# A minibinder for the molybdopterin synthase sulfur carrier subunit

The surface this binder covers is a patch of strands and neighbouring loops, bordered by a helix and the target's C-terminal tail. It belongs to the molybdopterin synthase sulfur carrier subunit from Alcaligenaceae, and the 73-residue minibinder meets it mainly through two helices.

Target sequence: MPRQETNVANPATITVLYFAQVAELTGQRHESCPFDAPITGSDWLAQLEARFPQLAPVTRLKLAVNQYHVPHDTLIQPGDEVAVFEPVTGG

Starting binder: LSPKERLFIRKSEEAYEQVLAAAPNVKTEREAEIYAKIIARDAKERAGLDSPAAFSRAKNRHSGALMESLRRQ

This is the structural model for those sequences.
């Protein structure tokens, strides 16, 4: 493997954290997902919606990557920690 | 209190209630720290308050509640 240019992902996964209502709707608090190439949060959320249709519409959900709330067009990369949660409502 | 401070206080109380409702699904200190930071940042941004001290107070309150919940689990 001497000819590696870049982007050798030590983990080829992301860690996903589901909080509050998202945890209830998915039935899990976290998972490790295979993830070997960057995609946008929007594309990733679309994949999540296909797995858990009850999350729809996923455009309402908030994403955080490595503990920072990010727009949906942010790239998620291998090795990232991705959190999904509902917006804080007025009550 | 300024209008932004009043709004932040209300948003923080709503966020705290969401944190308490989420606590049964938070099982590690890492999850607690992550969620506390995220929710505090969201509330501060929604209130339009640019205050590191307000963020730190909200985050610490959320984290403390989640850590206490972990202790009881």
């Amino acid at each position: 493997m001497p000819r590696q240019e870049t982007n050798v992902a030590n983990p080829a996964t992301i860690t996903v954290l589901y909080f509050a209502q998202v945890a209830e709707l998915t039935g899990q608090r976290h998972e490790s997902c295979p993830f070997d190439a960057p995609i946008t949060g929007s594309d990733w959320l679309a994949q999540l919606e296909a797995r858990f249709p009850q999350l729809a519409p996923v455009t309402r959900l908030k994403l955080a990557v490595n503990q920072y709330h990010v727009p949906h067009d942010t790239l998620i990369q291998p090795g990232d920690e991705v959190a999904v949660f509902e917006p804080v409502t007025g009550g | 209190l300024s209008p932004k401070e009043r709004l932040f206080i209300r948003k923080s109380e709503e966020a705290y209630e969401q944190v308490l409702a989420a606590a049964p699904n938070v099982k590690t200190e890492r999850e607690a720290e992550i969620y506390a930071k995220i929710i505090a940042r969201d509330a501060k941004e929604r209130a339009g308050l640019d205050s590191p001290a307000a963020f730190s107070r909200a985050k610490n309150r959320h984290s403390g509640a989640l850590m206490e919940s972990l202790r009881r689990q």

Every structure and every effect on binding described here is computed, not measured. Each variant is built from and compared with the baseline, the best design up to that point, and its mutations are carried forward only if it becomes the new baseline.

## I38F

I38, in the binder's second helix, rests on target strand residues A64 and F85. How does I38F affect binding?

Predicted binding suffers, and the baseline stands. No reliable pose emerges, so the cause is uncertain, but the larger ring may be hard to accommodate in this version of the interface.

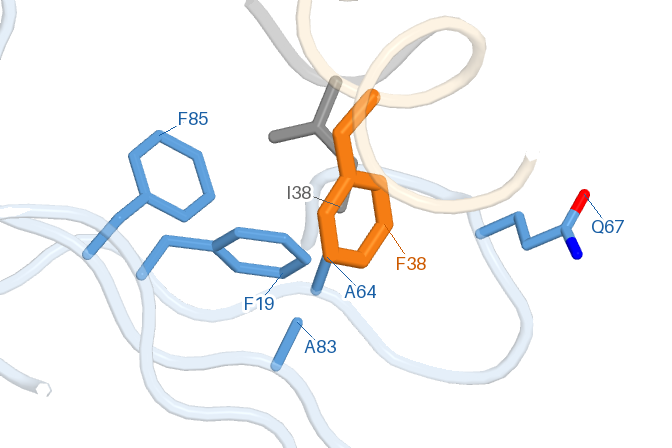
I38F near target F19, A64, Q67, A83 and F85, with the old side chain gray, the new one orange and target residues blue. Here and below, any dashes link polar atoms that lie close in one sampled model; the text counts only contacts that most of the models share.

## V26L and R41P

Binder loop residue V26 has no lasting target contact, while R41, in the second helix, hydrogen-bonds to the backbone of target Q67 and touches Y68. What's the verdict on V26L with R41P?

Much weaker binding is predicted, with no dependable pose, and both are dropped. Proline disrupts helices and cannot replace arginine's hydrogen bond, making it the likelier culprit, though neither mutation is tested alone.

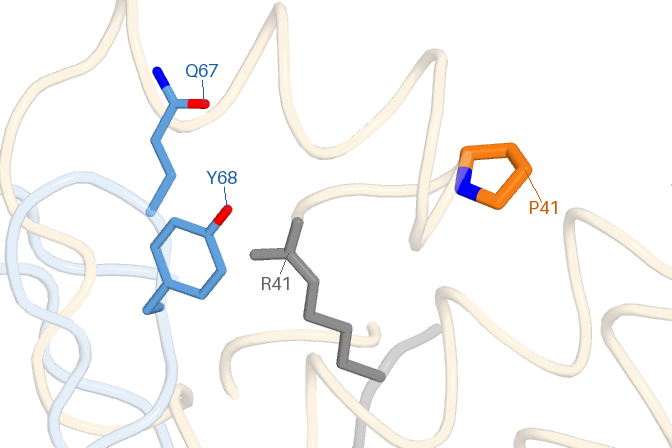
R41P, overlaid on the baseline pose, beside target Q67 and Y68.

## I34L

I34, in the binder's second helix, lies against target L17, F19 and Q67. Does I34L raise, lower or preserve binding?

It lowers predicted binding, so isoleucine stays. The variant cannot be placed with confidence. Since the two side chains are equal in size and both hydrophobic, the difference probably lies in how their branching fits the present surroundings.

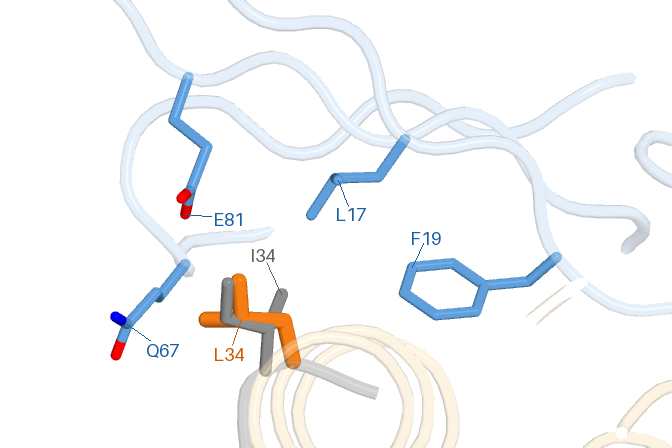
I34L, overlaid on the baseline pose, with target L17, F19, Q67 and E81.

## E31F

The binder's E31, early in the second helix, forms a salt bridge with target R29. What effect does E31F have?

Computed binding suffers badly, no convincing pose remains, and the mutation is discarded. Phenylalanine adds bulk and removes the charge that complements the arginine, either of which could matter.

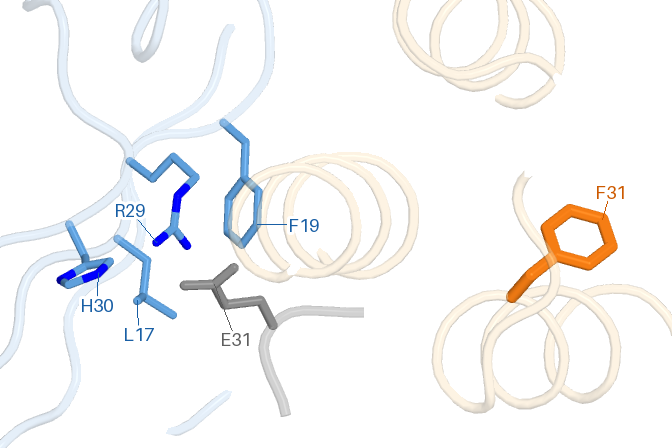
E31F, overlaid on the baseline pose, with target L17, F19, R29 and H30.

## I39M

I39, in the binder's second helix, touches target F85. What's the verdict on I39M?

Stronger binding is predicted, and this variant becomes the baseline. M39 still meets F85, and binder Q18 gains contact with target P87. Flexible, unbranched methionine may let the helices settle more comfortably on the target.

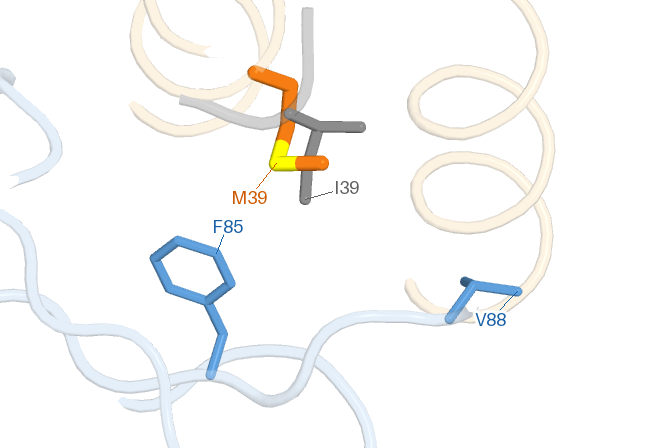
I39M beside target F85 and V88.

## N25L and I38F

N25, at the end of the binder's first helix, hydrogen-bonds to the backbone of target A20 and touches A23. Binder I38 now contacts target A64, Q67 and F85. Do N25L and I38F together raise, lower or preserve binding?

They raise predicted binding, and both join the baseline. L25 lies against target A20 and E24, and F38 against K62, H69 and F85. Along the target's tail, binder E14 reaches G90 and M39 reaches V88, while Q18 trades its contacts with E86, P87 and V88 for a hydrogen bond to the T89 backbone.

I38F alone fares worse in the starting design, so either L25 outweighs its cost or the altered surroundings, including M39, suit the ring. This variant cannot distinguish the two.

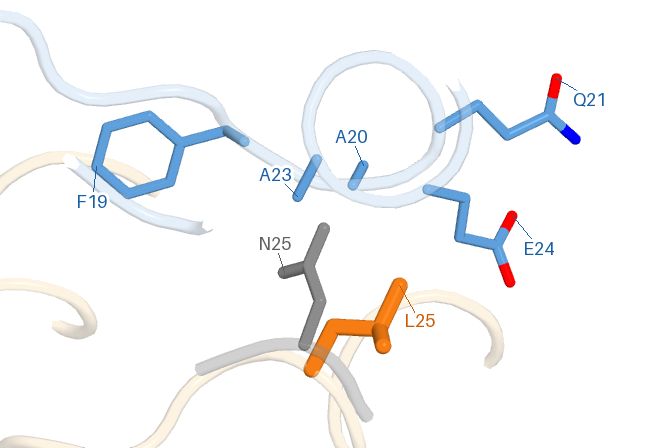
N25L among target F19, A20, Q21, A23 and E24.

## Y35Q

Y35, in the binder's second helix, covers target F19, A20 and F85. How does Y35Q affect binding?

Modelled binding suffers greatly, and tyrosine is kept. There is no trustworthy pose, but smaller, polar glutamine is probably a poor substitute for an aromatic ring on this hydrophobic patch.

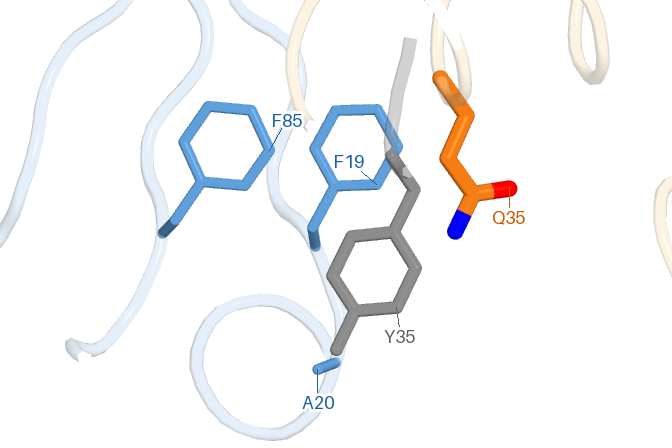
Y35Q, overlaid on the baseline pose, with target F19, A20 and F85.

## L25Y and F38W

Binder L25 touches target A20 and E24, and binder F38 touches K62, H69 and F85. What's the verdict on L25Y with F38W?

Far weaker binding is predicted, the pose is uncertain, and the baseline holds. Both mutations add bulk and a polar group, so crowding at either site is plausible.

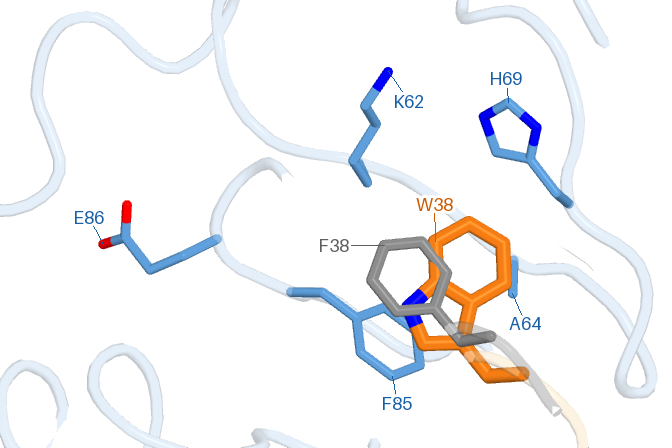
F38W with target K62, A64, H69, F85 and E86.

## Y35K

The binder's Y35 still sits on target F19, A20 and F85. Does Y35K raise, lower or preserve binding?

It sharply lowers predicted binding, leaves no reliable pose and is set aside. Like glutamine, lysine lacks the ring, and it would probably be costly to bury its charge here.

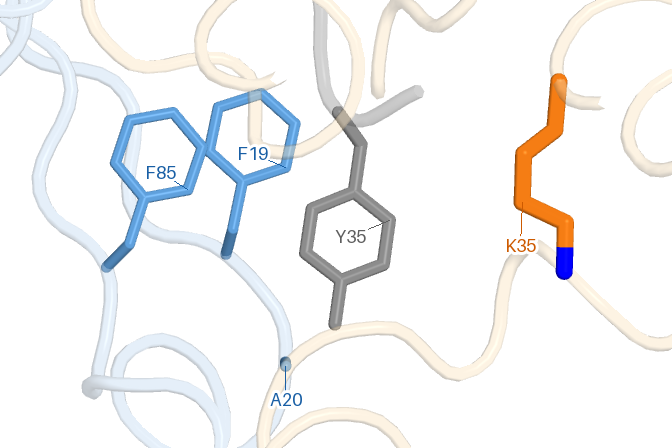
Y35K, overlaid on the baseline pose, with target F19, A20 and F85.

## I34L alongside L25, F38 and M39

In the current baseline, binder I34 contacts target F19 and Q67. What effect does I34L have here?

Predicted binding improves greatly, giving a new baseline. L34 itself keeps only Q67, but F38, a helical turn away, leaves target K62 and gains F19, A64 and Q67. Binder E14 loses target G90, and Y35 loses F85.

Leucine's shape may make room for the F38 ring to settle on the hydrophobic patch. That would explain why the same mutation fares worse in the starting design, which has no ring there.

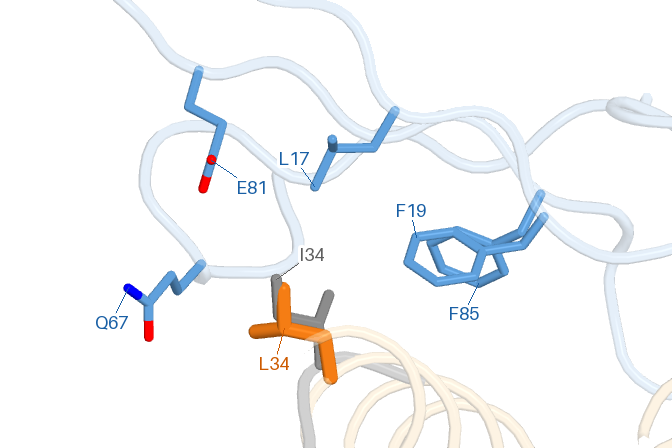
I34L with target L17, F19, Q67, E81 and F85.

## M39L and D42Q

In the binder's second helix, M39 touches target V88. D42 forms a salt bridge with target K62, contacts P87 and V88, and hydrogen-bonds to the V88 backbone. What's the verdict on M39L with D42Q?

Much weaker binding is expected, with no settled pose, and neither is kept. Losing the charge opposite K62 is a likely cause, although leucine's branching could also contribute.

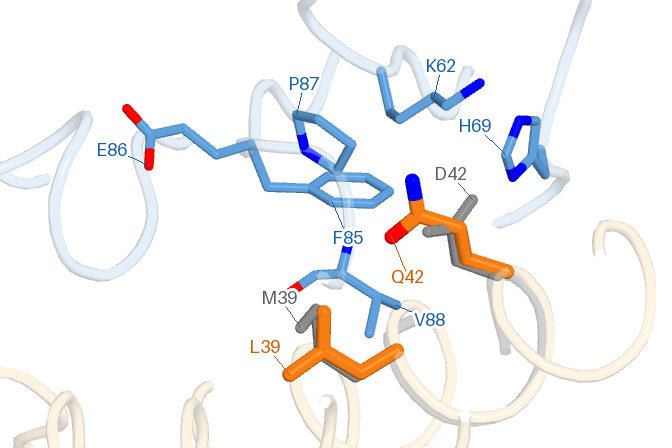
D42Q and M39L with target K62, H69, F85, E86, P87 and V88.

## E14N and E31Q

E14, in the binder's first helix, only grazes target V88, T89 and G90. Binder E31 touches target F19 and pairs with R29. Do E14N and E31Q together raise, lower or preserve binding?

They lower computed binding steeply, and the baseline is unchanged. No clear pose emerges. Glutamine keeps glutamate's size without its charge, so this result and E31F both suggest that the salt bridge matters, though E14N's share is not isolated.

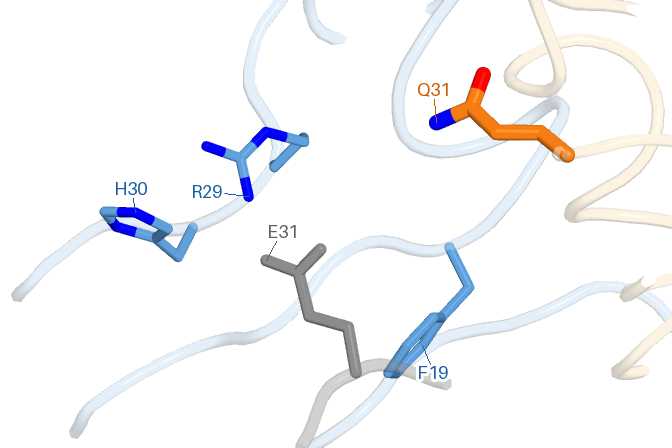
E31Q, overlaid on the baseline pose, with target F19, R29 and H30.

## E14N and R46Q

Binder E14 skims the target's tail, while R46, in the second helix, hydrogen-bonds to the backbone of target V88. How does E14N with R46Q affect binding?

Predicted binding improves, and both enter the baseline. N14 rests on target T89 and hydrogen-bonds to its backbone, Q46 preserves the bond to V88, and binder K11 gains contact with G90. Amides are good partners for exposed backbone, but neither mutation can be credited alone. The result also makes E31Q the likelier problem in the previous variant.

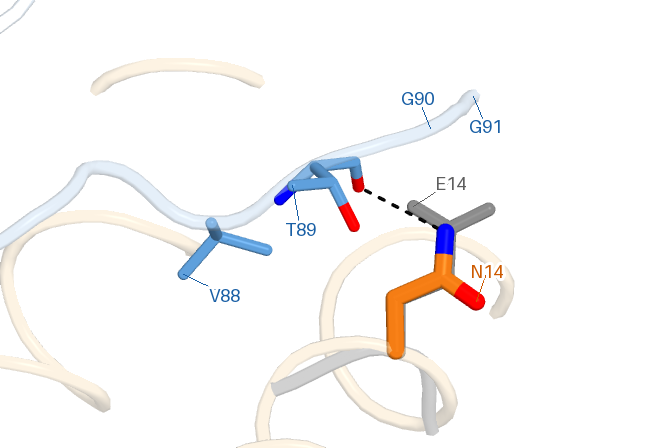
E14N beside target V88, T89, G90 and G91.

## R10W and Q18M

In the binder's first helix, R10 just brushes target G91. Q18 touches target V88 and hydrogen-bonds to the backbones of P87 and T89 and to the T89 side chain. What's the verdict on R10W with Q18M?

Far weaker binding is predicted, so both are dropped. W10 finds no stable contact, M18 retains only the V88 contact, and binder K37 loses its hydrogen bond to the backbone of target Q67. The loss of glutamine's bonds to the tail is the most plausible explanation, though tryptophan is not ruled out.

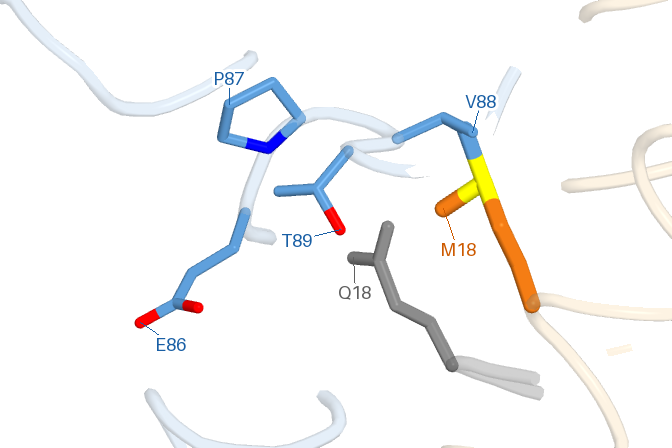
Q18M beside target E86, P87, V88 and T89.

## R10P

Binder R10 lies at the rim of the interface, in glancing contact with target G91. Does R10P raise, lower or preserve binding?

It roughly preserves predicted binding, and the baseline keeps arginine. P10 makes no persistent contact, while binder N14 gains target G90 and K11 loses V88. This position seems to contribute little, which further implicates Q18M in the previous variant.

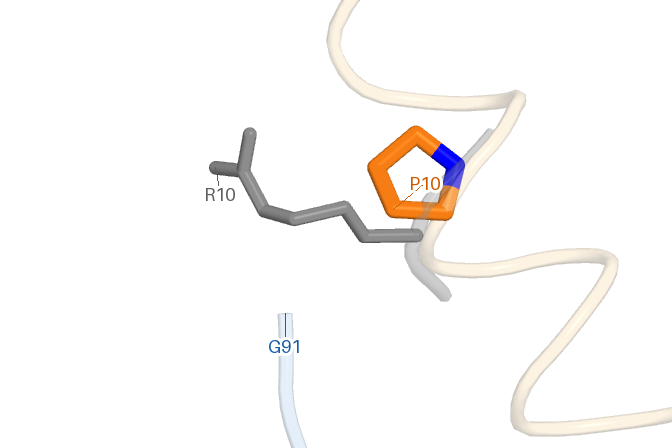
R10P near target G91.

## Q46I

The binder's Q46 hydrogen-bonds to the backbone of target V88. What effect does Q46I have?

Modelled binding suffers severely, with no credible pose, and glutamine stays. Arginine and glutamine can both offer a side-chain hydrogen bond, and isoleucine's inability to do so probably explains the difference.

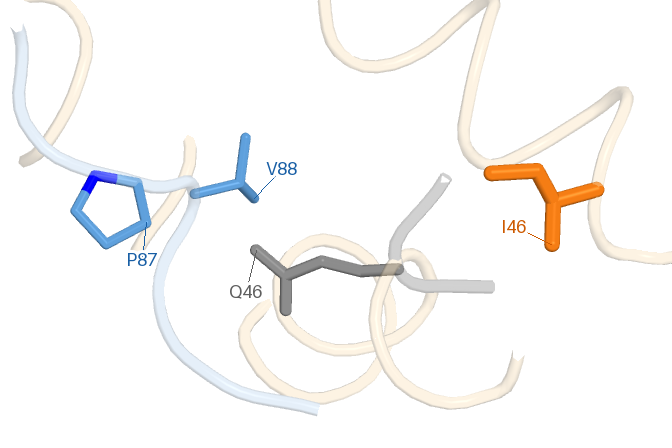
Q46I, overlaid on the baseline pose, beside target P87 and V88.

## K11G and Y35E

K11, in the binder's first helix, runs along target V88, G90 and G91 and hydrogen-bonds to the G90 backbone. Binder Y35 covers target F19 and A20. What's the verdict on K11G with Y35E?

Much weaker binding is predicted, the placement is unreliable, and neither is kept. Glycine removes a side chain and may loosen the helix, while glutamate brings charge to a hydrophobic patch. The other Y35 variants suggest that losing the ring could be enough.

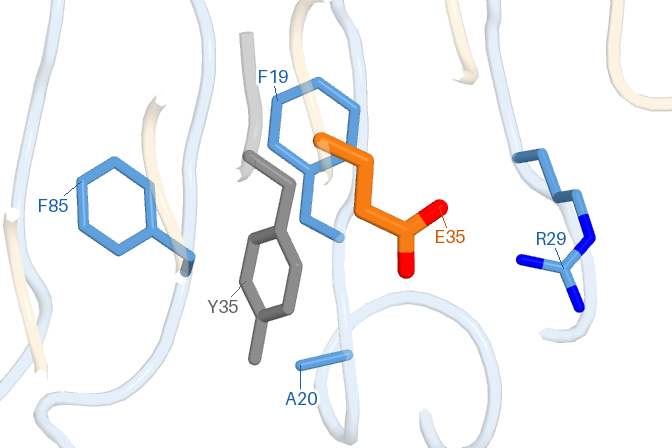
Y35E with target F19, A20, R29 and F85.

## What this target wants from a binder

The best design carries E14N, N25L, I34L, I38F, I39M and R46Q. It is predicted to bind far better than the start, through a confidently modelled interface.

Final binder: LSPKERLFIRKSENAYEQVLAAAPLVKTEREAELYAKFMARDAKEQAGLDSPAAFSRAKNRHSGALMESLRRQ

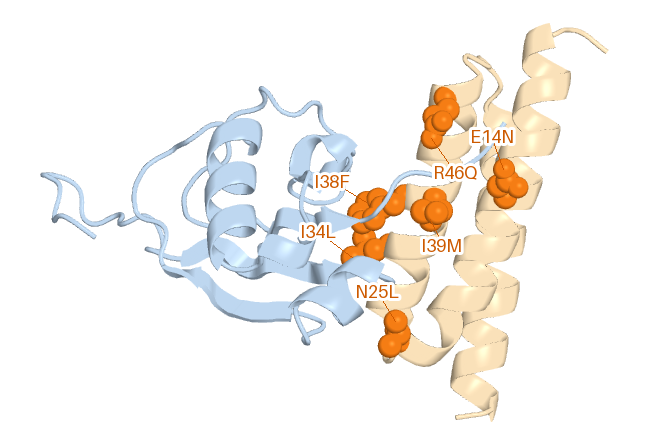
The final complex, with the target pale blue, the binder pale orange and side chains that differ from the start as orange spheres.

The predictions favor an aromatic centre, with binder Y35 on target F19 and A20, and F38 on F19, A64, Q67, A83 and F85. Shape depends on context here: L34 and F38 each fare worse alone in the starting design, yet are favored together alongside L25 and the flexible M39.

Around that centre, they favor acidic side chains at binder positions 31 and 42, facing target R29 and K62. Binder R30 also pairs with target E81, though no variant tests it. Along the target's tail, they favor side chains that hydrogen-bond to backbone, as binder K11, N14, Q18 and Q46 do.

The predictions argue against replacing the ring at 35 with a polar or charged chain, or putting a hydrophobic residue at 46. With less certainty, because the evidence comes mostly from paired mutations, they also discourage removing the charge at 31 or 42, losing the amide at 18, enlarging 25 and 38 together, and placing proline at 41, within the contacting stretch of the second helix.